# Mutating a nanobody against a charged surface of a DUF7344 domain

A protein surface that mixes acidic, basic and hydrophobic side chains poses a difficult chemical problem: a binder must cover the nonpolar groups while compensating the charges it takes out of water. The DUF7344 domain-containing protein from Haladaptatus presented such a site to a 117-residue nanobody.

Target sequence: MARDTEDTLYDILLDPSLDDDVYRALASRRRRYAVYALMEWDRVSMDELADVLTGWLYASEYRMATPDDRNRLITELRHEHVHMLRKAGLAGYDSSGDGLVLPELAYPVARLLRWARRNEYPN

Starting nanobody: QVQLQESGGGLVQPGGSLRLSCAASGFTFSSYSMRWYRQAPGEEREFVAFINRNGFDTNYADSVKGRFTISRDNGKNTLYLQMNSLKPEDTAVYFCVAQFSPSDESWGQGTQVTVSS

Predicted starting complex, target first:
């Protein structure tokens, strides 16, 4: 169903069912981009996520990513970002434990993410 | 084996409508997002529309927004594309795509849509 009415940020952020963990998780551009990747693909391995995010992050900064940049990102993802996303219900592991999936999202969370993606990364 | 079979293509006059279907089998259809792509002769494949597994999130190429509607019926394992106000520029082979991950995808055989002036 295409219910893509233009929501204002006020309407989205005033939803009382959004919890603090969601806001904390989304305070990082890297974590937002990780969620956008999970919204785009149903399963993403850690290596695939690092590749996608490296492309998206360095394109916006107009510089070439190095192998060290990618390795640092993988380390950050494993040790910080995935944990925060999981706590917020924005990521989960697949059954193998090697890949990330987008869990079923509560409607207010889905609205917030759709608005954020549209305004941060327009197609 | 993953199988995607498109149908519903054909010849139509400008301003006309077509509804494409894609029958899916060999995977749990309701667990995955689906896409339509198209390819005109001599051109690269072009994204047309996206729908996530529960239908809440849809997205369209700018060239088709407001004219095309993607939908799905998870009970019938079928993906749809309703195409209205068709233009000669919409002439292409249309592909149903299941992209399970950035590196793992399956494509249908395609169905030809021809909009003849």
């Amino acid at each position: 169903m295409a219910r893509d009415t233009e929501d204002t940020l006020y309407d989205i952020l005033l939803d009382p069912s959004l919890d603090d963990d969601v806001y904390r998780a989304l305070a990082s551009r890297r974590r937002r981009y990780a969620v956008y990747a999970l919204m785009e693909w149903d399963r993403v391995s850690m290596d695939e996520l690092a590749d996608v995010l490296t492309g998206w992050l360095y394109a916006s900064e107009y510089r070439m990513a190095t192998p060290d940049d990618r390795n640092r990102l993988i380390t950050e993802l494993r040790h910080e970002h995935v944990h925060m996303l999981r706590k917020a219900g924005l990521a989960g592991y697949d059954s193998s434990g090697d890949g990330l999936v987008l869990p079923e999202l509560a409607y207010p969370v889905a609205r917030l993410l759709r608005w954020a993606r549209r305004n941060e990364y327009p197609n | 084996q993953v199988q995607l079979q498109e149908s519903g293509g054909g010849l139509v006059q400008p301003g006309g409508s077509l509804r494409l279907s894609c029958a899916a089998s060999g995977f749990t259809f309701s667990s995955y997002s689906m896409r339509w792509y198209r390819q005109a002769p001599g051109e690269e494949r072009e994204f047309v529309a996206f729908i996530n597994r529960n239908g809440f999130d849809t997205n369209y190429a700018d060239s088709v927004k407001g004219r095309f509607t993607i939908s799905r019926d998870n009970g019938k394992n079928t993906l749809y594309l309703q195409m209205n106000s068709l233009k000669p520029e919409d002439t292409a082979v249309y592909f149903c795509v299941a992209q399970f991950s950035p590196s793992d995808e399956s494509w249908g055989q395609g169905t030809q849509v021809t909009v003849s002036s």

Residues were numbered sequentially along each chain, without an antibody numbering scheme. All structures and binding outcomes were computed predictions, and none was measured. Each trial was compared with the working design, the best obtained up to that point.

## F56→W

In the nanobody's CDR2, F56 rested against target Y107 and A110. Predicted affinity was higher with tryptophan, and the mutation was kept. W56 contacted target M39, L105, A110 and R114, with a backbone hydrogen bond to R114. The larger ring probably covered this partly hydrophobic patch more fully.

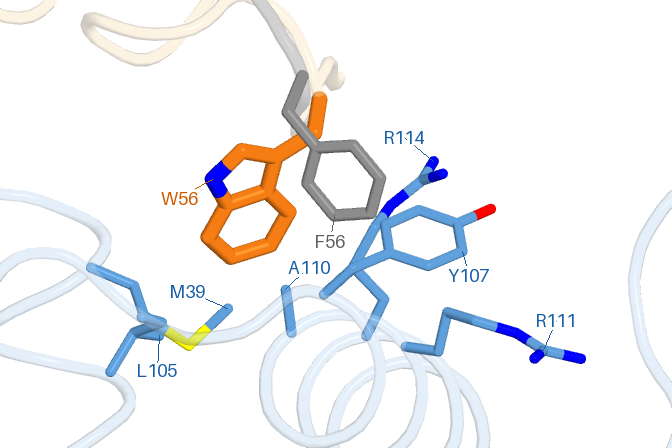
F56→W near target M39, L105, A110 and R114, with the old side chain gray, the new one orange and target residues blue. Each close-up shows one of several predicted models, with close polar atoms joined by dashes; the text counts only contacts that most of the models share.

## S101→I

S101, in CDR3, lay against target R43 in the working design. Isoleucine made predicted binding much weaker. The variant could not be placed reliably, but a branched hydrocarbon may have been poorly suited to this small, polar position.

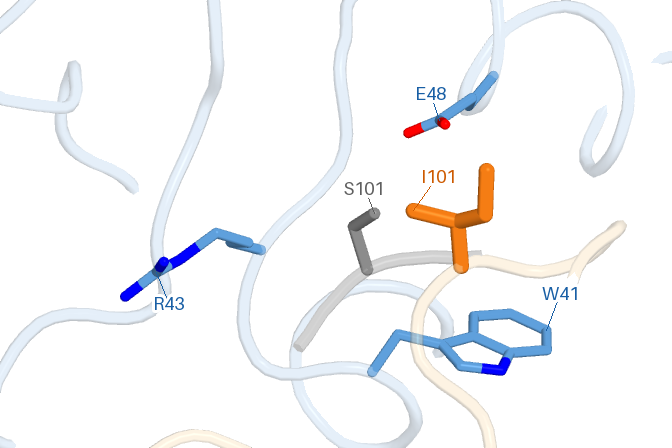
S101→I beside target W41, R43 and E48.

## P102→Y

The next CDR3 residue, P102, touched target W41, V44 and E48. Tyrosine had a positive predicted effect and joined the working design. Y102 contacted target W41, E48 and V52 and formed a main-chain hydrogen bond with R43. The gain plausibly came from a broad aromatic face and a backbone freed from the proline ring.

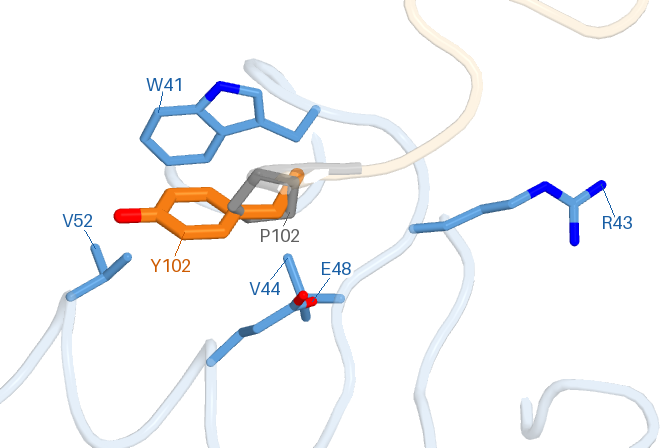
P102→Y among target W41, R43, V44, E48 and V52.

## S101→D

Aspartate was then tried in place of S101, which still lay against target R43. The predicted effect was strongly negative. D101 stayed against R43 but sat close to target E48, and the nanobody's Y102 lost its main-chain hydrogen bond. Charge repulsion may have contributed, although the isoleucine result suggested a more general preference for a small residue.

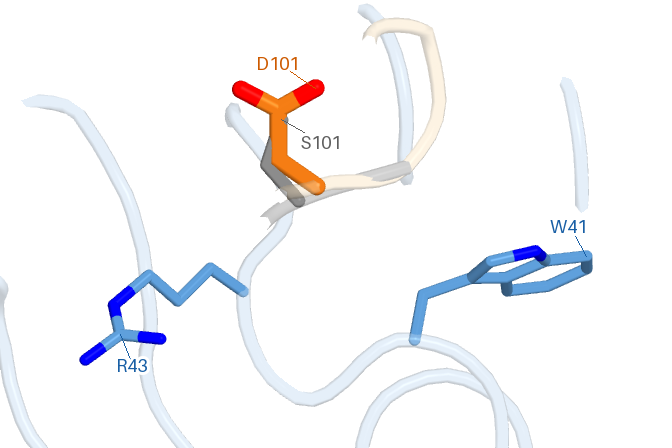
S101→D beside target W41 and R43.

## R35→Y

R35, in CDR1, formed a salt bridge with target E40 and hydrogen-bonded to its backbone. The tyrosine variant was expected to be a much weaker binder, and no dependable binding geometry emerged. Loss of the charge pair was the likely cause.

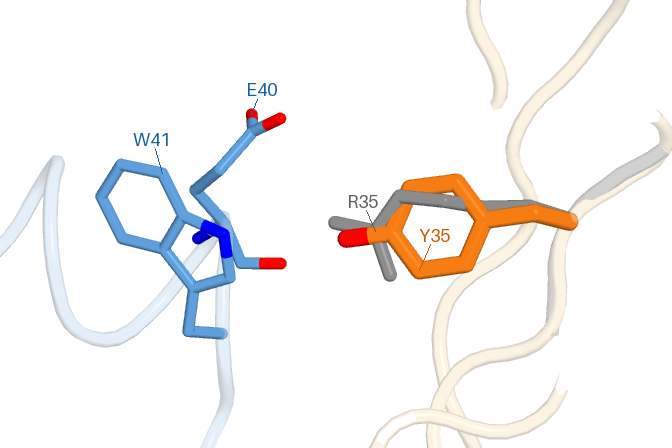
R35→Y, overlaid on the working design's pose, near target E40 and W41.

## S33→D

Also in CDR1, S33 hydrogen-bonded to target D42 through both its side chain and its backbone. With aspartate, predicted affinity was far lower. The pose was uncertain, but replacing a hydroxyl donor with a carboxylate presumably set like charges against each other.

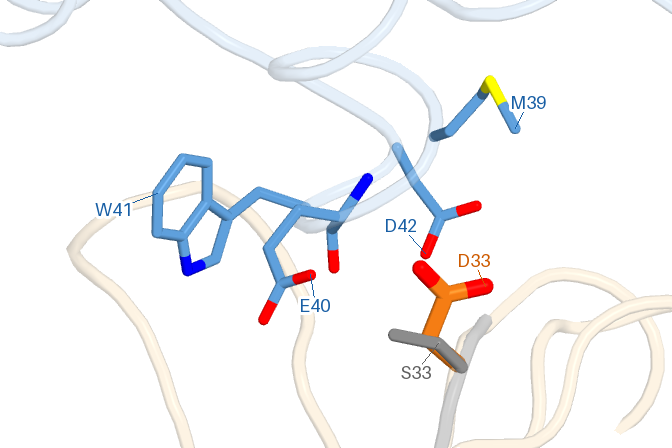
S33→D, overlaid on the working design's pose, near target M39, E40, W41 and D42.

## D57→V

D57, in CDR2, formed salt bridges with R114 and R117 on a target helix. Valine left predicted binding much weaker, with no well-defined complex. A nonpolar side chain probably left these arginines without a partner.

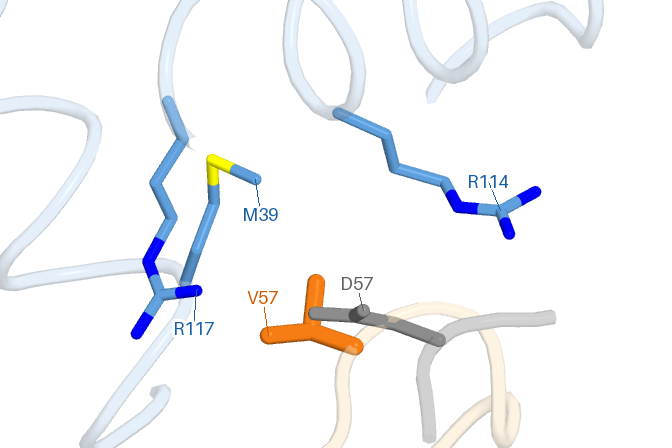
D57→V near target M39, R114 and R117.

## T58→K

The adjacent CDR2 residue, T58, only grazed target R114. Predicted affinity was essentially unchanged by lysine, and threonine was retained. K58 made no lasting target contact, which suggested a peripheral position.

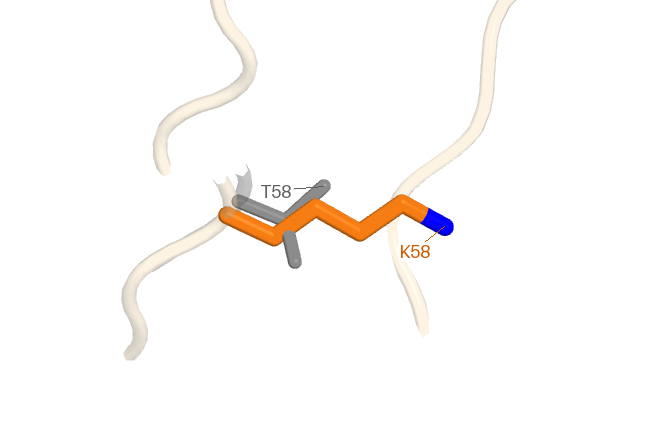
T58→K, with no target residue close enough to be drawn.

## R53→N

R53, in CDR2, formed a salt bridge with target D42, leaned on L102 and hydrogen-bonded to the backbone of L102 and P103. The predicted effect of asparagine was negative. N53 had no persistent contact with the target, apparently lacking the reach and charge needed to engage these loops.

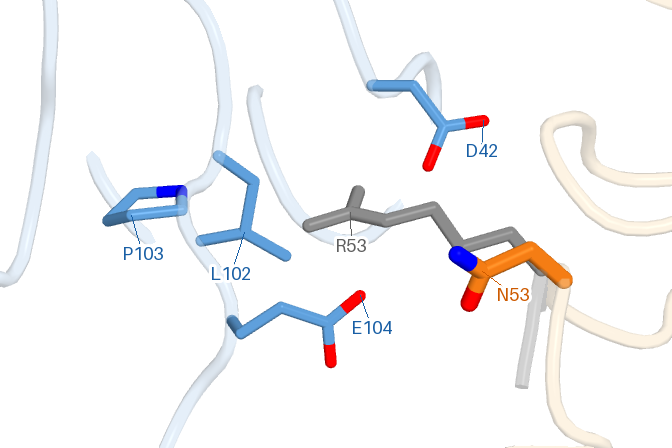
R53→N near target D42, L102, P103 and E104.

## Y102→R

The nanobody's Y102 lay against target W41, E48 and V52 and shared a main-chain hydrogen bond with R43. Predicted binding was weaker with arginine. R102 preserved all these contacts, so they did not explain the difference, though a flexible chain may have fitted less well than a ring.

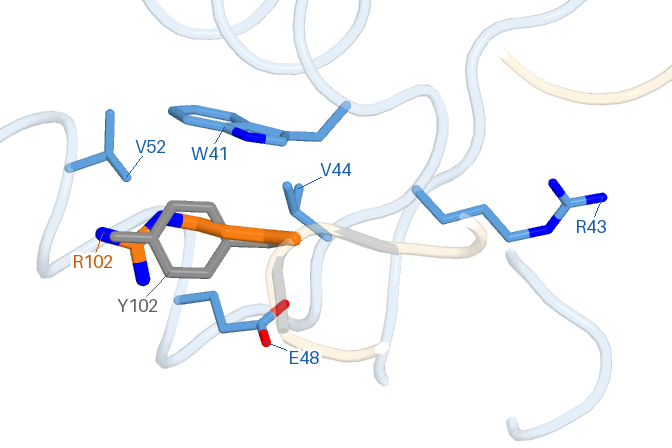
Y102→R among target W41, R43, V44, E48 and V52.

## D57→S

Serine was next substituted for D57, the salt-bridge partner of target R114 and R117. This variant was expected to be a far weaker binder, and its position on the target was unresolved. A neutral hydroxyl seemed no substitute for the carboxylate.

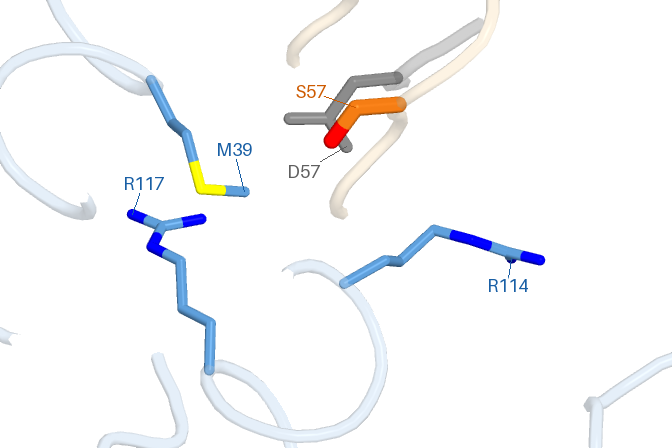
D57→S near target M39, R114 and R117.

## Y102→A

Alanine removed the ring with which the nanobody's Y102 met target W41, E48 and V52. Predicted affinity was lower. A102 still touched W41 and E48 but lost V52 and the main-chain bond to R43. Elsewhere, nanobody S101 left R43, S101 and S103 gained hydrogen bonds to target E48, and S31 gained one to R43. These bonds apparently did not make up for the missing ring.

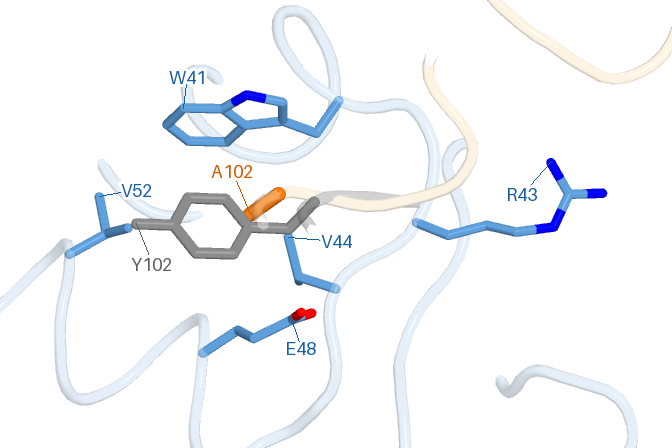
Y102→A among target W41, R43, V44, E48 and V52.

## F100→Y

In the working design, F100 of CDR3 made only marginal contact with target R43. Predicted binding was stronger with tyrosine, which was carried forward. Y100 lay against R43 and bonded to it through the backbone, as did nanobody S31. The nanobody's R53 settled against target D42, though near the like-charged R43, and lost its bond to P103, while S33 lost its backbone bond to D42. Closer engagement of R43 probably outweighed these costs.

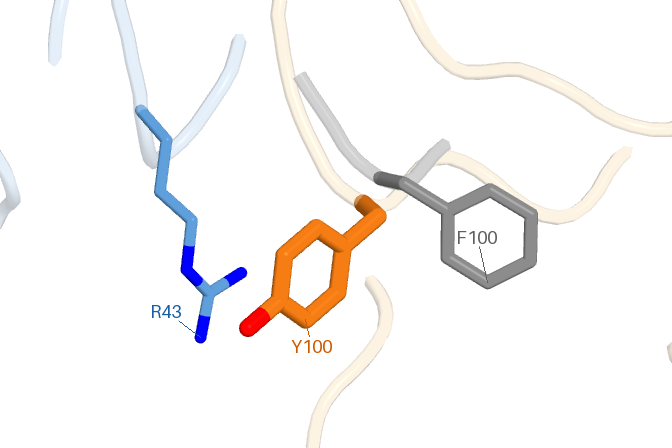
F100→Y beside target R43.

## Y102→P

Restoring proline removed the nanobody's Y102, with its contacts to target W41, E48 and V52 and its main-chain bond to R43. The predicted effect was strongly negative. P102 touched target W41, V44, E48 and V52, but the pose shifted and that bond disappeared. Nanobody S31 also lost its bond to R43, and R53 lost its close packing with D42. Proline's constrained backbone, which has no amide hydrogen, may have disrupted the pairing with the target strand.

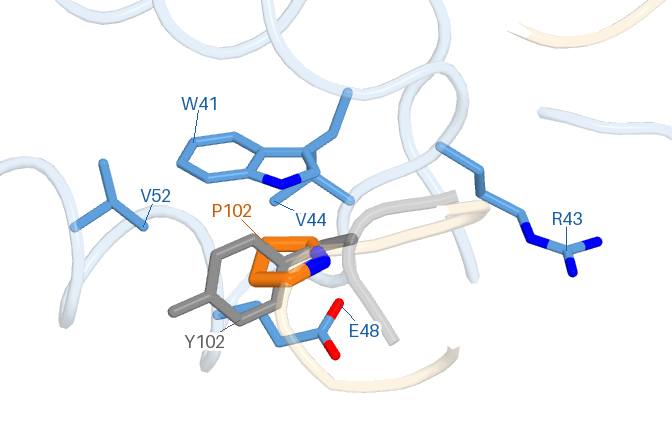
Y102→P among target W41, R43, V44, E48 and V52.

## D57→N

Asparagine retained the shape of the nanobody's D57, which rested on target R114 and paired with R114 and R117, but removed its charge. Predicted affinity was lower, although the drop was smaller than those seen earlier with valine and serine. N57 merely brushed target M39 and R114. Together, these substitutions pointed to charge as the main requirement.

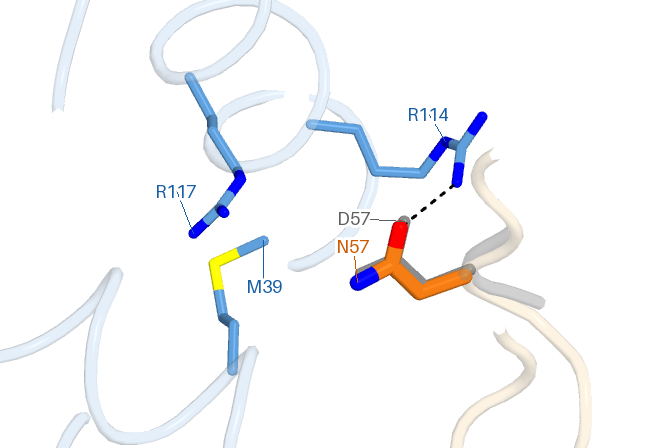
D57→N near target M39, R114 and R117.

## Y100→G

The nanobody's Y100 lay along target R43 and bonded to it through the backbone. Glycine made predicted binding much weaker. G100 kept the hydrogen bond, but the side-chain contact was lost, as was the bond from nanobody S31 to R43. The ring may have both covered the arginine and steadied the loop.

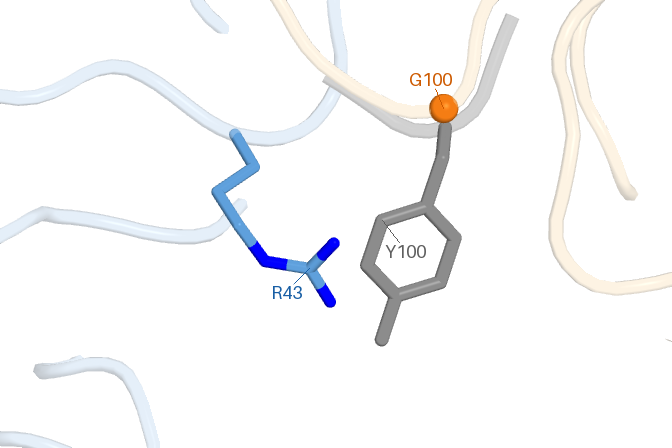
Y100→G beside target R43.

## N54→S

N54, in CDR2, lightly touched target E104. Serine had a neutral predicted effect and was not adopted. S54 made the same slight contact, suggesting that little depended on it.

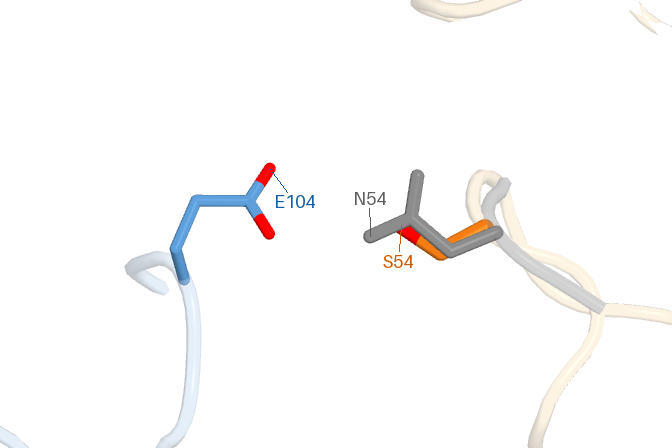
N54→S near target E104.

## The design with F56→W + F100→Y + P102→Y

The best design overall carried these three mutations. It was expected to be a much stronger binder than the starting nanobody, although its modelled interface was only moderately confident.

Final nanobody: QVQLQESGGGLVQPGGSLRLSCAASGFTFSSYSMRWYRQAPGEEREFVAFINRNGWDTNYADSVKGRFTISRDNGKNTLYLQMNSLKPEDTAVYFCVAQYSYSDESWGQGTQVTVSS

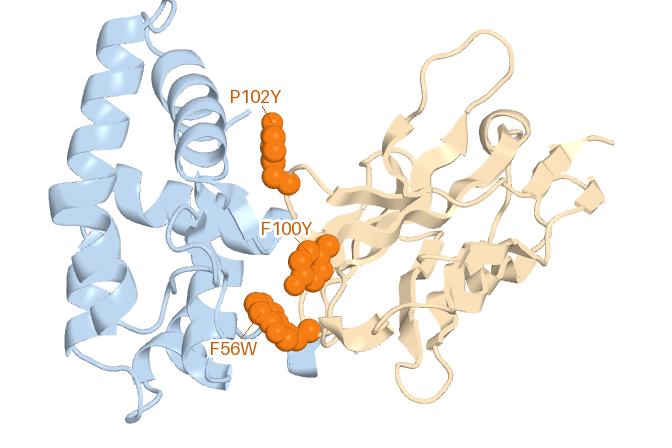
The final complex, with the target pale blue, the nanobody pale orange and the side chains that differ from the start shown as orange spheres.

The predictions favored a binder that combined matched charges with broad aromatic contacts. The polar anchors were nanobody R35 opposite target E40, S33 and R53 opposite D42, and D57 opposite R114 and R117. Around them, tryptophan at binder position 56 suited the target's M39, L105 and A110 patch, tyrosine at 100 suited R43, and tyrosine at 102 suited W41, E48 and V52. A small serine was preferred at binder position 101, whereas 54 and 58 tolerated the substitutions tried. The changes to avoid were neutralizing the charged anchors, placing acids near target D42 or E48, adding bulk at binder position 101, and replacing the CDR3 tyrosines, especially with glycine at 100 or proline at 102.